Engineer: One glutamate in this site takes hydrogen bonds from three binder side chains at once. It belongs to a geranylgeranyl pyrophosphate synthase-like protein from Formica exsecta.

The target sequence is: MEQMLEVFRGQRIESFWRDNLICPSEGEYRTIAMKKAGGFFNLIVKLMTLFSTYKEDLSSLSIILGLHFQIRDDYGILYSDNYTENKSYCDDLSEGKFSFPIVHALTTNPDDKQIIYILKQRTREIELKRHCVKLLKKFGSFKYTKNVLEDLDVKARAEIERLGGNPLLTELLNELKNLDYWN

Our starting nanobody is: DVQLVESGGGSVQAGGSLRLSCAASGKTSSIILMGWFRQAPGKEREGVAAGFRRSDSRYYADSVKGRFTVSLDNAENTVYLQMNSLKPEDTALYYCAALALDRSSLDSGGGFHYWGQGTQVTVSS

Here is the predicted structure of the unmutated complex.
């Protein structure tokens, strides 16, 4: 119940950014992503410890997994061929969402107005979406996002080892690295 | 959307066996984990058994290890729970659940997003 309130608060702030075309900082993105996803991964981590004798605090691992999941979803919707072949191609652009690769592109290239203009339109036009993807690639936003995902994966595996190892959690991480689910 | 439909519940005497099944339909490709939960009257829902679709790894609550076996048929999008040596304390409403790596699961605040309606298992002494 309390974790659902945190999710709703995170969703309200994301809607505020979208509705007002306010690009968050990466830090602001991470804070809100943790609110949205922390309950999800905290619950999963708790359920998975039902099959082990863990008594340790899992909050740090849950935060890392929540960030990984949120950023992975943002990356996959814009970059993965599996997402590209779905009927909802780059749906985050149609929603005007400040996803992680978008935040990177806008904050590192503040004078280029093309991406923010595309987001404002809430477009369904495939060619505008492809142009935005090309800009994200040009600005190195996918490469940056992939590096952040790898860093989070390394941190998550290190945290699992600190907690004594857990095959269930390791297998979950292996699944999170696999972007082929969307087909 | 994913729909889960359980079957196989019923009444048995202690020491008996039952086999539950749960068929998934709809957009099932993002499902990575399927499992079984149960809820006895006046108690919290608890995990019973689960399996990943892409591996042979299976996981069980301590209270059912050695008695219950979870299995998955990916071609039929179906998870099974074989329950042997049943005890009266196994009496509960058994739910099938699926964990998917999709946007709907993230937006709903976590947990197993997709649930079946439940099937009653009653074990008499």
């Amino acid at each position: 119940m309390e974790q659902m309130l945190e999710v709703f608060r995170g969703q309200r702030i994301e809607s505020f950014w979208r509705d007002n075309l306010i690009c968050p900082s990466e830090g602001e993105y991470r804070t809100i992503a943790m609110k949205k996803a922390g309950g999800f991964f905290n619950l999963i981590v708790k359920l998975m410890t039902l099959f082990s004798t863990y008594k340790e605090d899992l909050s740090s691992l849950s935060i890392i997994l929540g960030l990984h999941f949120q950023i992975r979803d943002d990356y996959g919707i814009l970059y993965s061929d599996n997402y590209t072949e779905n009927k909802s191609y780059c749906d985050d652009l149609s929603e005007g969402k400040f996803s992680f690769p978008i935040v990177h592109a806008l904050t590192t290239n503040p004078d280029d107005k093309q991406i923010i203009y595309i987001l404002k339109q809430r477009t369904r036009e495939i060619e505008l979406k492809r142009h935005c993807v090309k800009l994200l690639k040009k600005f190195g936003s996918f490469k940056y996002t992939k590096n952040v995902l790898e860093d989070l994966d390394v941190k998550a595996r290190a945290e699992i080892e600190r907690l004594g190892g857990n095959p269930l959690l390791t297998e979950l991480l292996n699944e999170l690295k696999n972007l082929d689910y969307w087909n | 959307d994913v729909q889960l439909v359980e079957s196989g519940g019923g009444s048995v005497q202690a020491g008996g066996s039952l086999r539950l099944s749960c068929a998934a339909s709809g957009k099932t490709s993002s499902i990575i984990l399927m499992g079984w939960f149960r809820q006895a009257p006046g108690k919290e829902r608890e995990g019973v058994a689960a399996g990943f679709r892409r591996s042979d790894s299976r996981y069980y609550a301590d209270s059912v290890k050695g008695r219950f076996t979870v299995s998955l048929d990916n071609a039929e999008n179906t998870v099974y729970l074989q329950m042997n040596s049943l005890k009266p304390e196994d009496t509960a409403l058994y739910y099938c659940a699926a964990l998917a790596l999709d946007r709907s699961s993230l937006d709903s605040g976590g947990g197993f997003h997709y649930w079946g309606q439940g099937t009653q298992v009653t074990v008499s002494s």

Analyst: That is target Glu171, held by CDR2's Ser55, Ser57 and Tyr59, numbering sequentially along each chain rather than by an antibody scheme. Every structure and binding effect here is computed, not measured. Each trial makes swaps in the best binder so far, the reference.

Engineer: First, S55K, Y59N and D107H: tighter, looser or the same?

Analyst: Looser, by prediction. Lys55 and Asn59 lose their hydrogen bonds to target Glu171, as does the unchanged Ser57, which probably explains the drop. In CDR3, His107 keeps a bond to target Gln11.

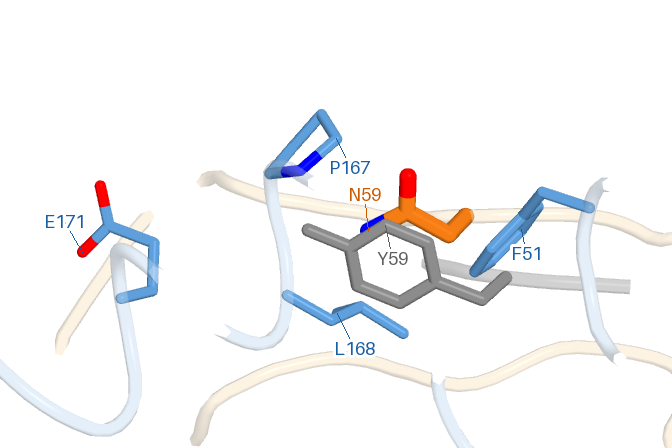
Y59N near target Phe51, Leu168 and Glu171, with the old side chain gray, the new orange and the target blue. Dashes in these pictures mark polar contacts in a single prediction; a bond that most other predictions lack is treated as absent in the text.

Engineer: Are R54K, S55E and R103G likely to make the binder stickier?

Analyst: No, likely far less sticky, with no reliable placement on the target. Glycine cannot replace CDR3 Arg103's salt bridges to target Asp73 and Asp92, and Glu55 might repel target Glu171. Arg54, previously against target Tyr181, also changes, so the blame is unresolved.

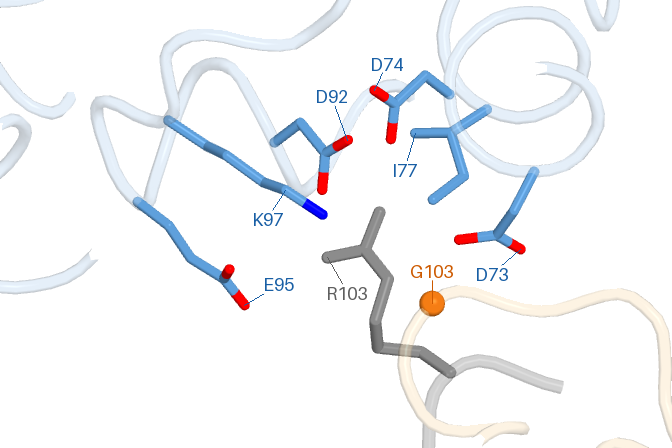
R103G near target Asp73, Asp92 and Lys97.

Engineer: With S29D, L101I and R103F, would it lose grip?

Analyst: Yes, the predicted grip loosens. Phe103 trades salt bridges for packing against target Phe69 and Asp73. Leu101 reached target Phe69, Arg72, Glu175, Leu176 and Tyr181; in the shifted pose, beta-branched Ile101 keeps only Phe69. CDR1's Asp29 makes no lasting contact.

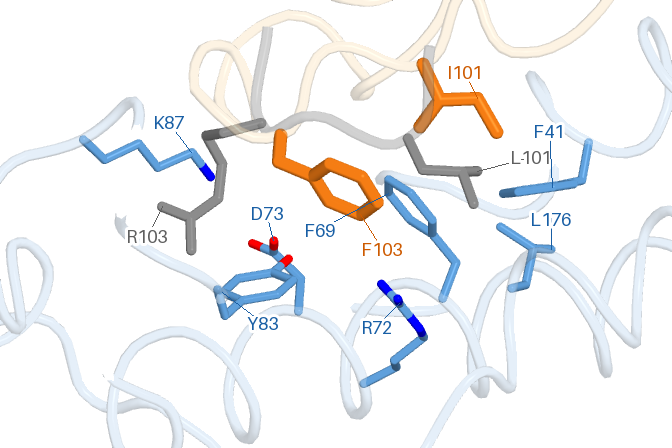
L101I and R103F near target Phe69, Arg72 and Asp73.

Engineer: Good or bad for binding: Y59W, A100V and R103F?

Analyst: Bad, as modelled. Trp59 still covers target Phe51 and Leu168 but drops the Glu171 bond. As the binder shifts, Phe103 meets target Phe69, Arg72 and Tyr83, apparently a poor exchange for charge pairing. Position 100 stays uninvolved.

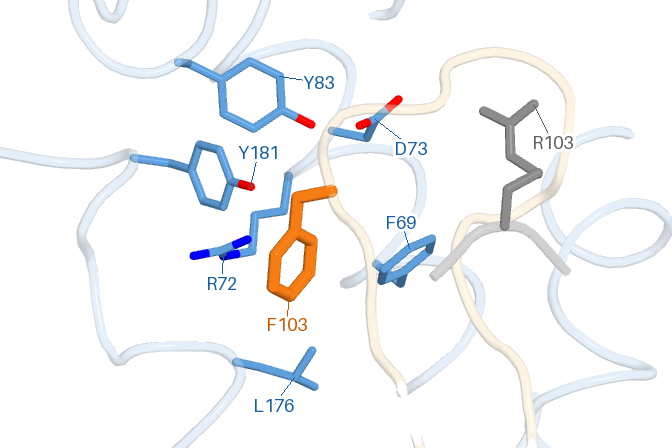
R103F near target Phe69, Arg72 and Tyr83, with the old binder laid onto the new pose.

Engineer: Are R54S, S105L and G111L likely to be harmful?

Analyst: No, likely neutral. Ser54 exchanges packing on target Tyr181 for a hydrogen bond to Glu175, Leu105 finds target Phe69, and Leu111 finds nothing. The pose moves and binder Gly109 loses its backbone bond to target Phe40, so gains and losses may cancel.

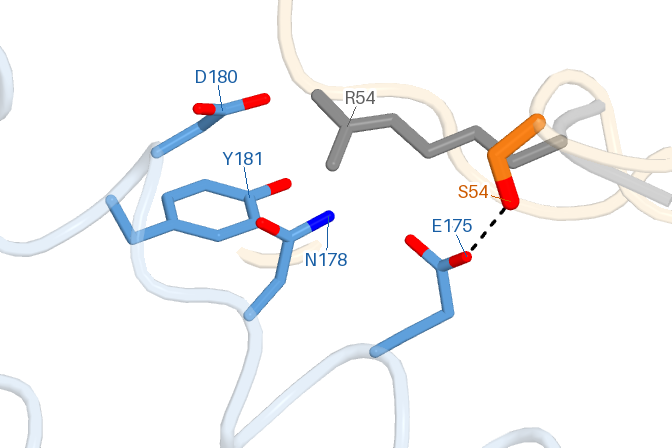
R54S near target Glu175 and Tyr181.

Engineer: Would S29G, L99V and D107Y be a step backward?

Analyst: The prediction is more like standing still. Tyr107 keeps the backbone bond to target Gln11 and adds contacts with Lys36, Phe69 and Gln70, while Val99 reaches target Leu43. Perhaps offsetting that, binder Ile32 and Leu101 leave target Tyr181.

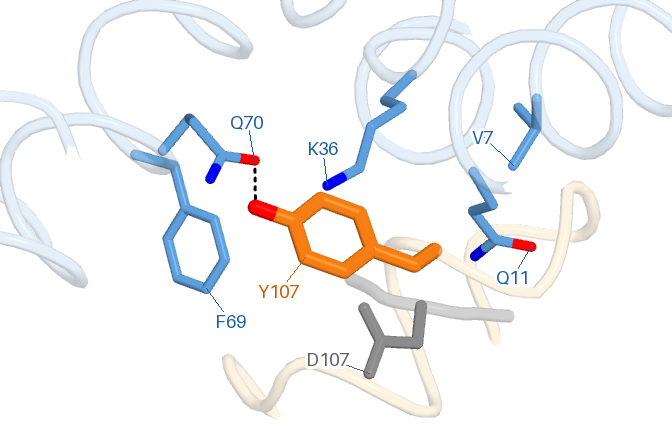
D107Y near target Gln11, Lys36, Phe69 and Gln70.

Engineer: What's the verdict on F52W, D102G and G109F?

Analyst: About the same computed binding. CDR2's Phe52 lies against target Leu168, Glu171, Leu172 and Glu175, and the larger tryptophan adds Met48. Phe109 replaces a backbone bond with packing on target Ala37 and Gln70, while position 102 remains marginal. The shift costs other contacts, so we still keep the starting design.

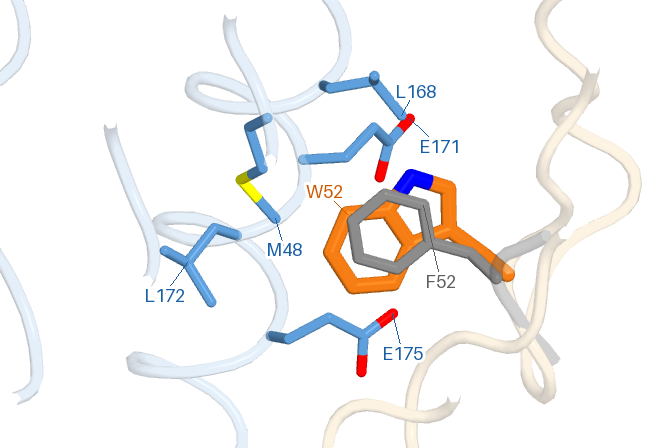
F52W near target Met48, Leu168 and Leu172.

Engineer: Should S57D, R103K and L106Y make it stickier?

Analyst: No, likely less sticky. Asp57 loses the bond to target Glu171, plausibly through repulsion. Lys103 stays near positive target Lys97 but forms neither salt bridge, suggesting that arginine's reach and forked tip matter beyond its charge. Tyr106 does add a hydrogen bond to target Gln70.

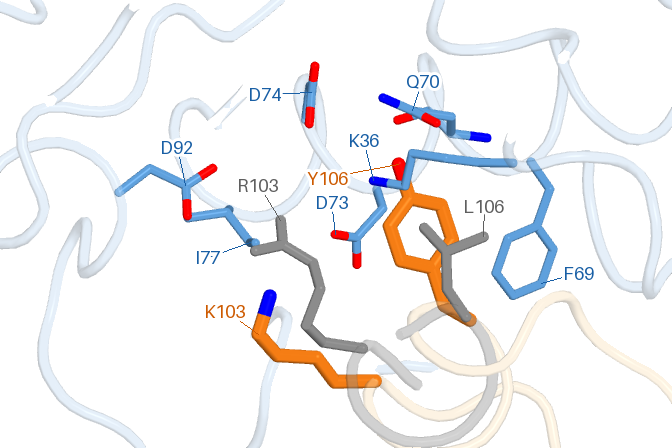
L106Y and R103K near target Gln70, Asp73 and Asp92.

Engineer: Would a variant with F52Y, S57N and S105L lose grip?

Analyst: No, its predicted grip tightens, and all three swaps enter the reference. Tyr52 keeps the ring packing and adds hydrogen bonds to the target backbone at Leu168 and Leu172. Asn57 still bonds to target Glu171, and Leu105 has no stable partner. The new hydroxyl is a plausible cause, though the pose also shifts and no swap is isolated.

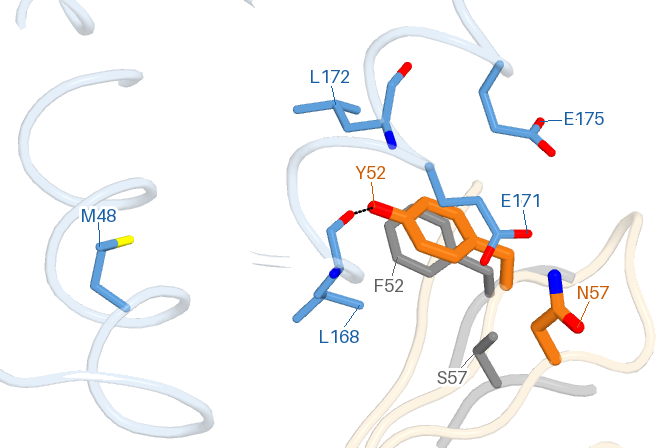
F52Y and S57N near target Leu168, Glu171 and Leu172.

Engineer: Are I31V, D107Y and G109L good or bad?

Analyst: Neither, by prediction, so none is kept. Tyr107 rests on target Gln11 and Lys36 but gives up the aspartate's backbone bond and salt bridge to them. Leu109 reaches target Met4, perhaps compensating. Position 31 stays off the interface.

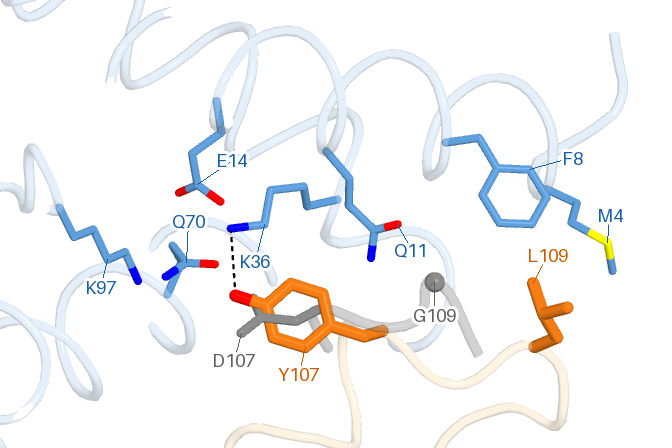
D107Y and G109L near target Met4, Gln11 and Lys36.

Engineer: Is harm likely from Y59L, G109E and F112T?

Analyst: Yes, they are likely harmful. Leu59 retains hydrophobic contact but cannot hydrogen-bond to target Glu171. Small Thr112 loses the phenylalanine's packing against target Phe40 and Phe69, and Glu109 finds no partner.

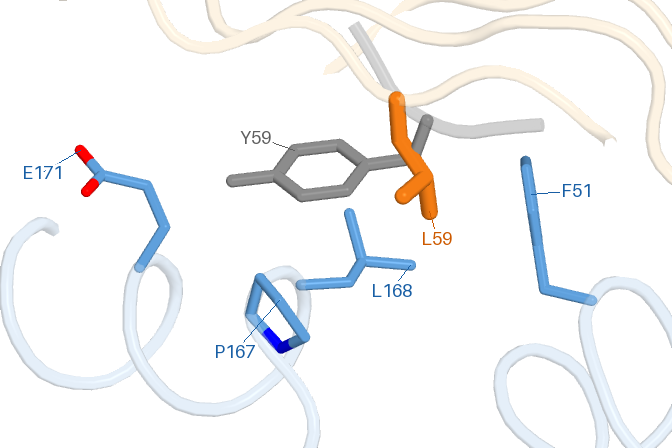
Y59L near target Phe51, Leu168 and Glu171.

Engineer: Would L33N, S55R and R103N set the binder back?

Analyst: Yes, predicted binding worsens sharply, and no trustworthy pose emerges. The swaps remove Leu33, which touched target Leu168, Ser55, which bonded to Glu171, and Arg103, which paired with Asp73, Asp74 and Asp92. Any of these losses could contribute.

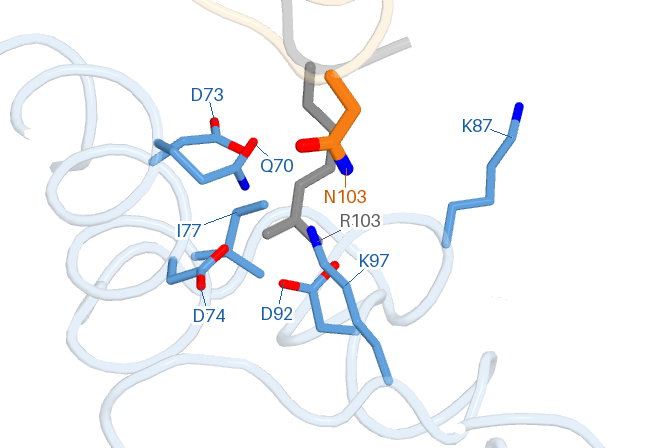
R103N near target Asp73, Asp74 and Asp92.

Engineer: Tighter, looser or the same with D107Y, G109L and H113Q?

Analyst: Tighter in the model, and this becomes the reference. In a shifted pose, Tyr107 lies against target Val7 and Gln11, while Leu109 touches Met4 and makes a backbone bond to Asn42. Gln113 vacates target Leu43, binder Phe112 moves onto it, and Leu105 settles against target Phe40 and Phe69. The same swaps at 107 and 109 looked neutral alongside I31V, so the gain seems to depend on context.

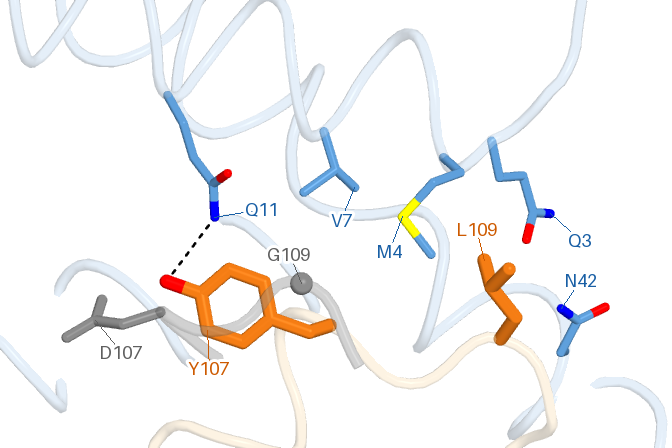
D107Y and G109L near target Met4, Val7, Gln11 and Asn42, with the old binder laid onto the new pose.

Engineer: Are Y52K, N57R and L106F likely to add stickiness?

Analyst: No, expect far less, with no dependable pose. Positive charges might seem to suit target Glu171 and Glu175, but they displace Tyr52's ring and Asn57's compact hydrogen-bonding group. Leu106, previously against target Phe69 and Gln70, changes too, so the cause is uncertain.

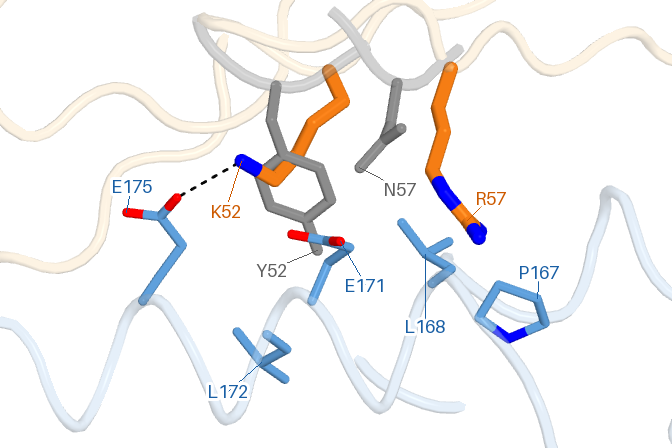
Y52K and N57R near target Leu168, Glu171 and Glu175.

Engineer: Would S29T, Y59R and Y107F loosen the grip?

Analyst: Yes, in the prediction. Arg59 keeps target Pro167 and Leu168 but loses Phe51 and, despite its charge, the Glu171 bond. Phe107 leaves target Val7 and only grazes Gln11. Thr29 loses a faint contact with target Tyr181.

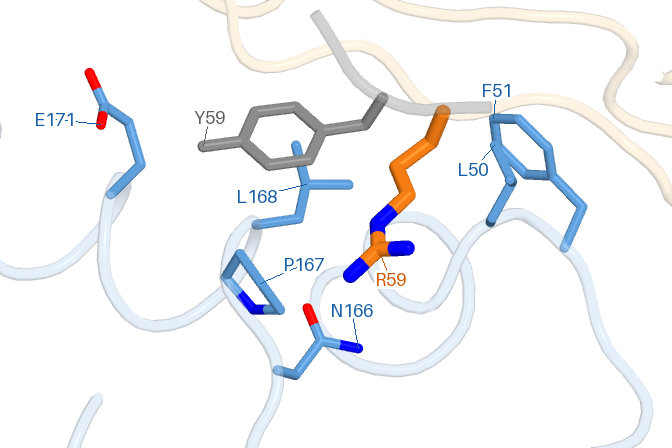
Y59R near target Phe51, Pro167, Leu168 and Glu171.

Engineer: Good or bad: L33I, L99M and R103N?

Analyst: Very bad, as computed. Ile33 and Met99 preserve contacts with target Leu168 and Leu43, respectively. Short, neutral Asn103 loses both salt bridges, the likeliest cause, although binder Tyr52 also lets go of target Leu168.

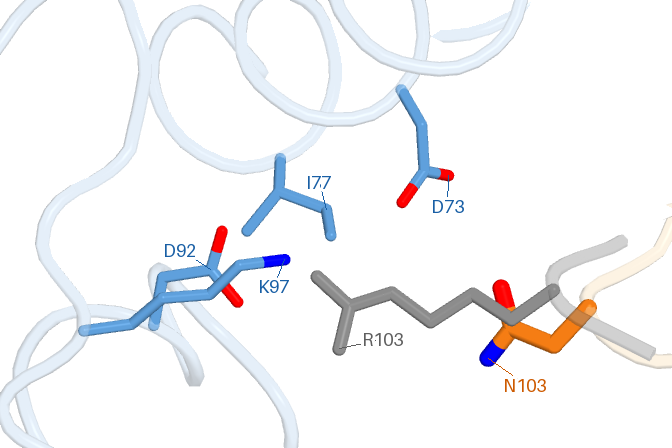
R103N near target Asp73 and Asp92.

Engineer: Which design comes out best overall?

Analyst: The one carrying F52Y, S57N, S105L, D107Y, G109L and H113Q. Its predicted binding is far better than the start's, with moderate confidence in the interface.

Its sequence is: DVQLVESGGGSVQAGGSLRLSCAASGKTSSIILMGWFRQAPGKEREGVAAGYRRSDNRYYADSVKGRFTVSLDNAENTVYLQMNSLKPEDTALYYCAALALDRSLLYSLGGFQYWGQGTQVTVSS

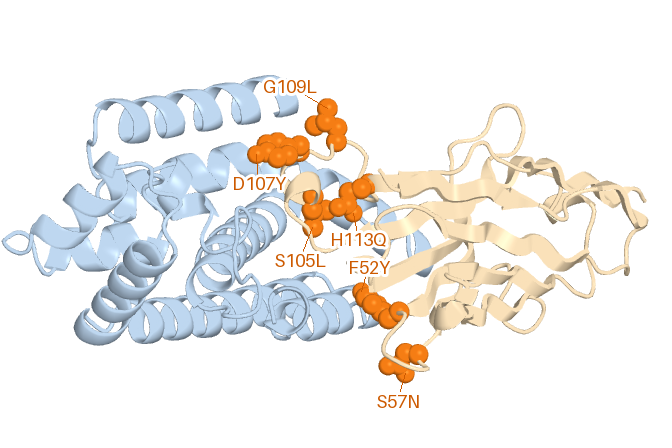
The final complex, with the target pale blue, the binder pale orange and the changed side chains as orange spheres.

Engineer: So what does this target want from a binder?

Analyst: The predictions favor arginine at binder position 103, facing target Asp73 and Asp92. In CDR2, they favor an aromatic at 52, preferably tyrosine, with neutral hydrogen-bond donors around target Glu171: Ser55, Asn57 or Ser57, and Tyr59. CDR3 supplies the hydrophobic cover, with Leu101, Leu105 and Leu106 around target Phe69, Phe112 on Leu43 and Leu47, and Tyr107 and Leu109 toward Val7 and Met4.

Avoid replacing Arg103 or Tyr59, or putting charges at 52, 55 or 57. Every such variant has weaker predicted binding, though each carries other swaps too.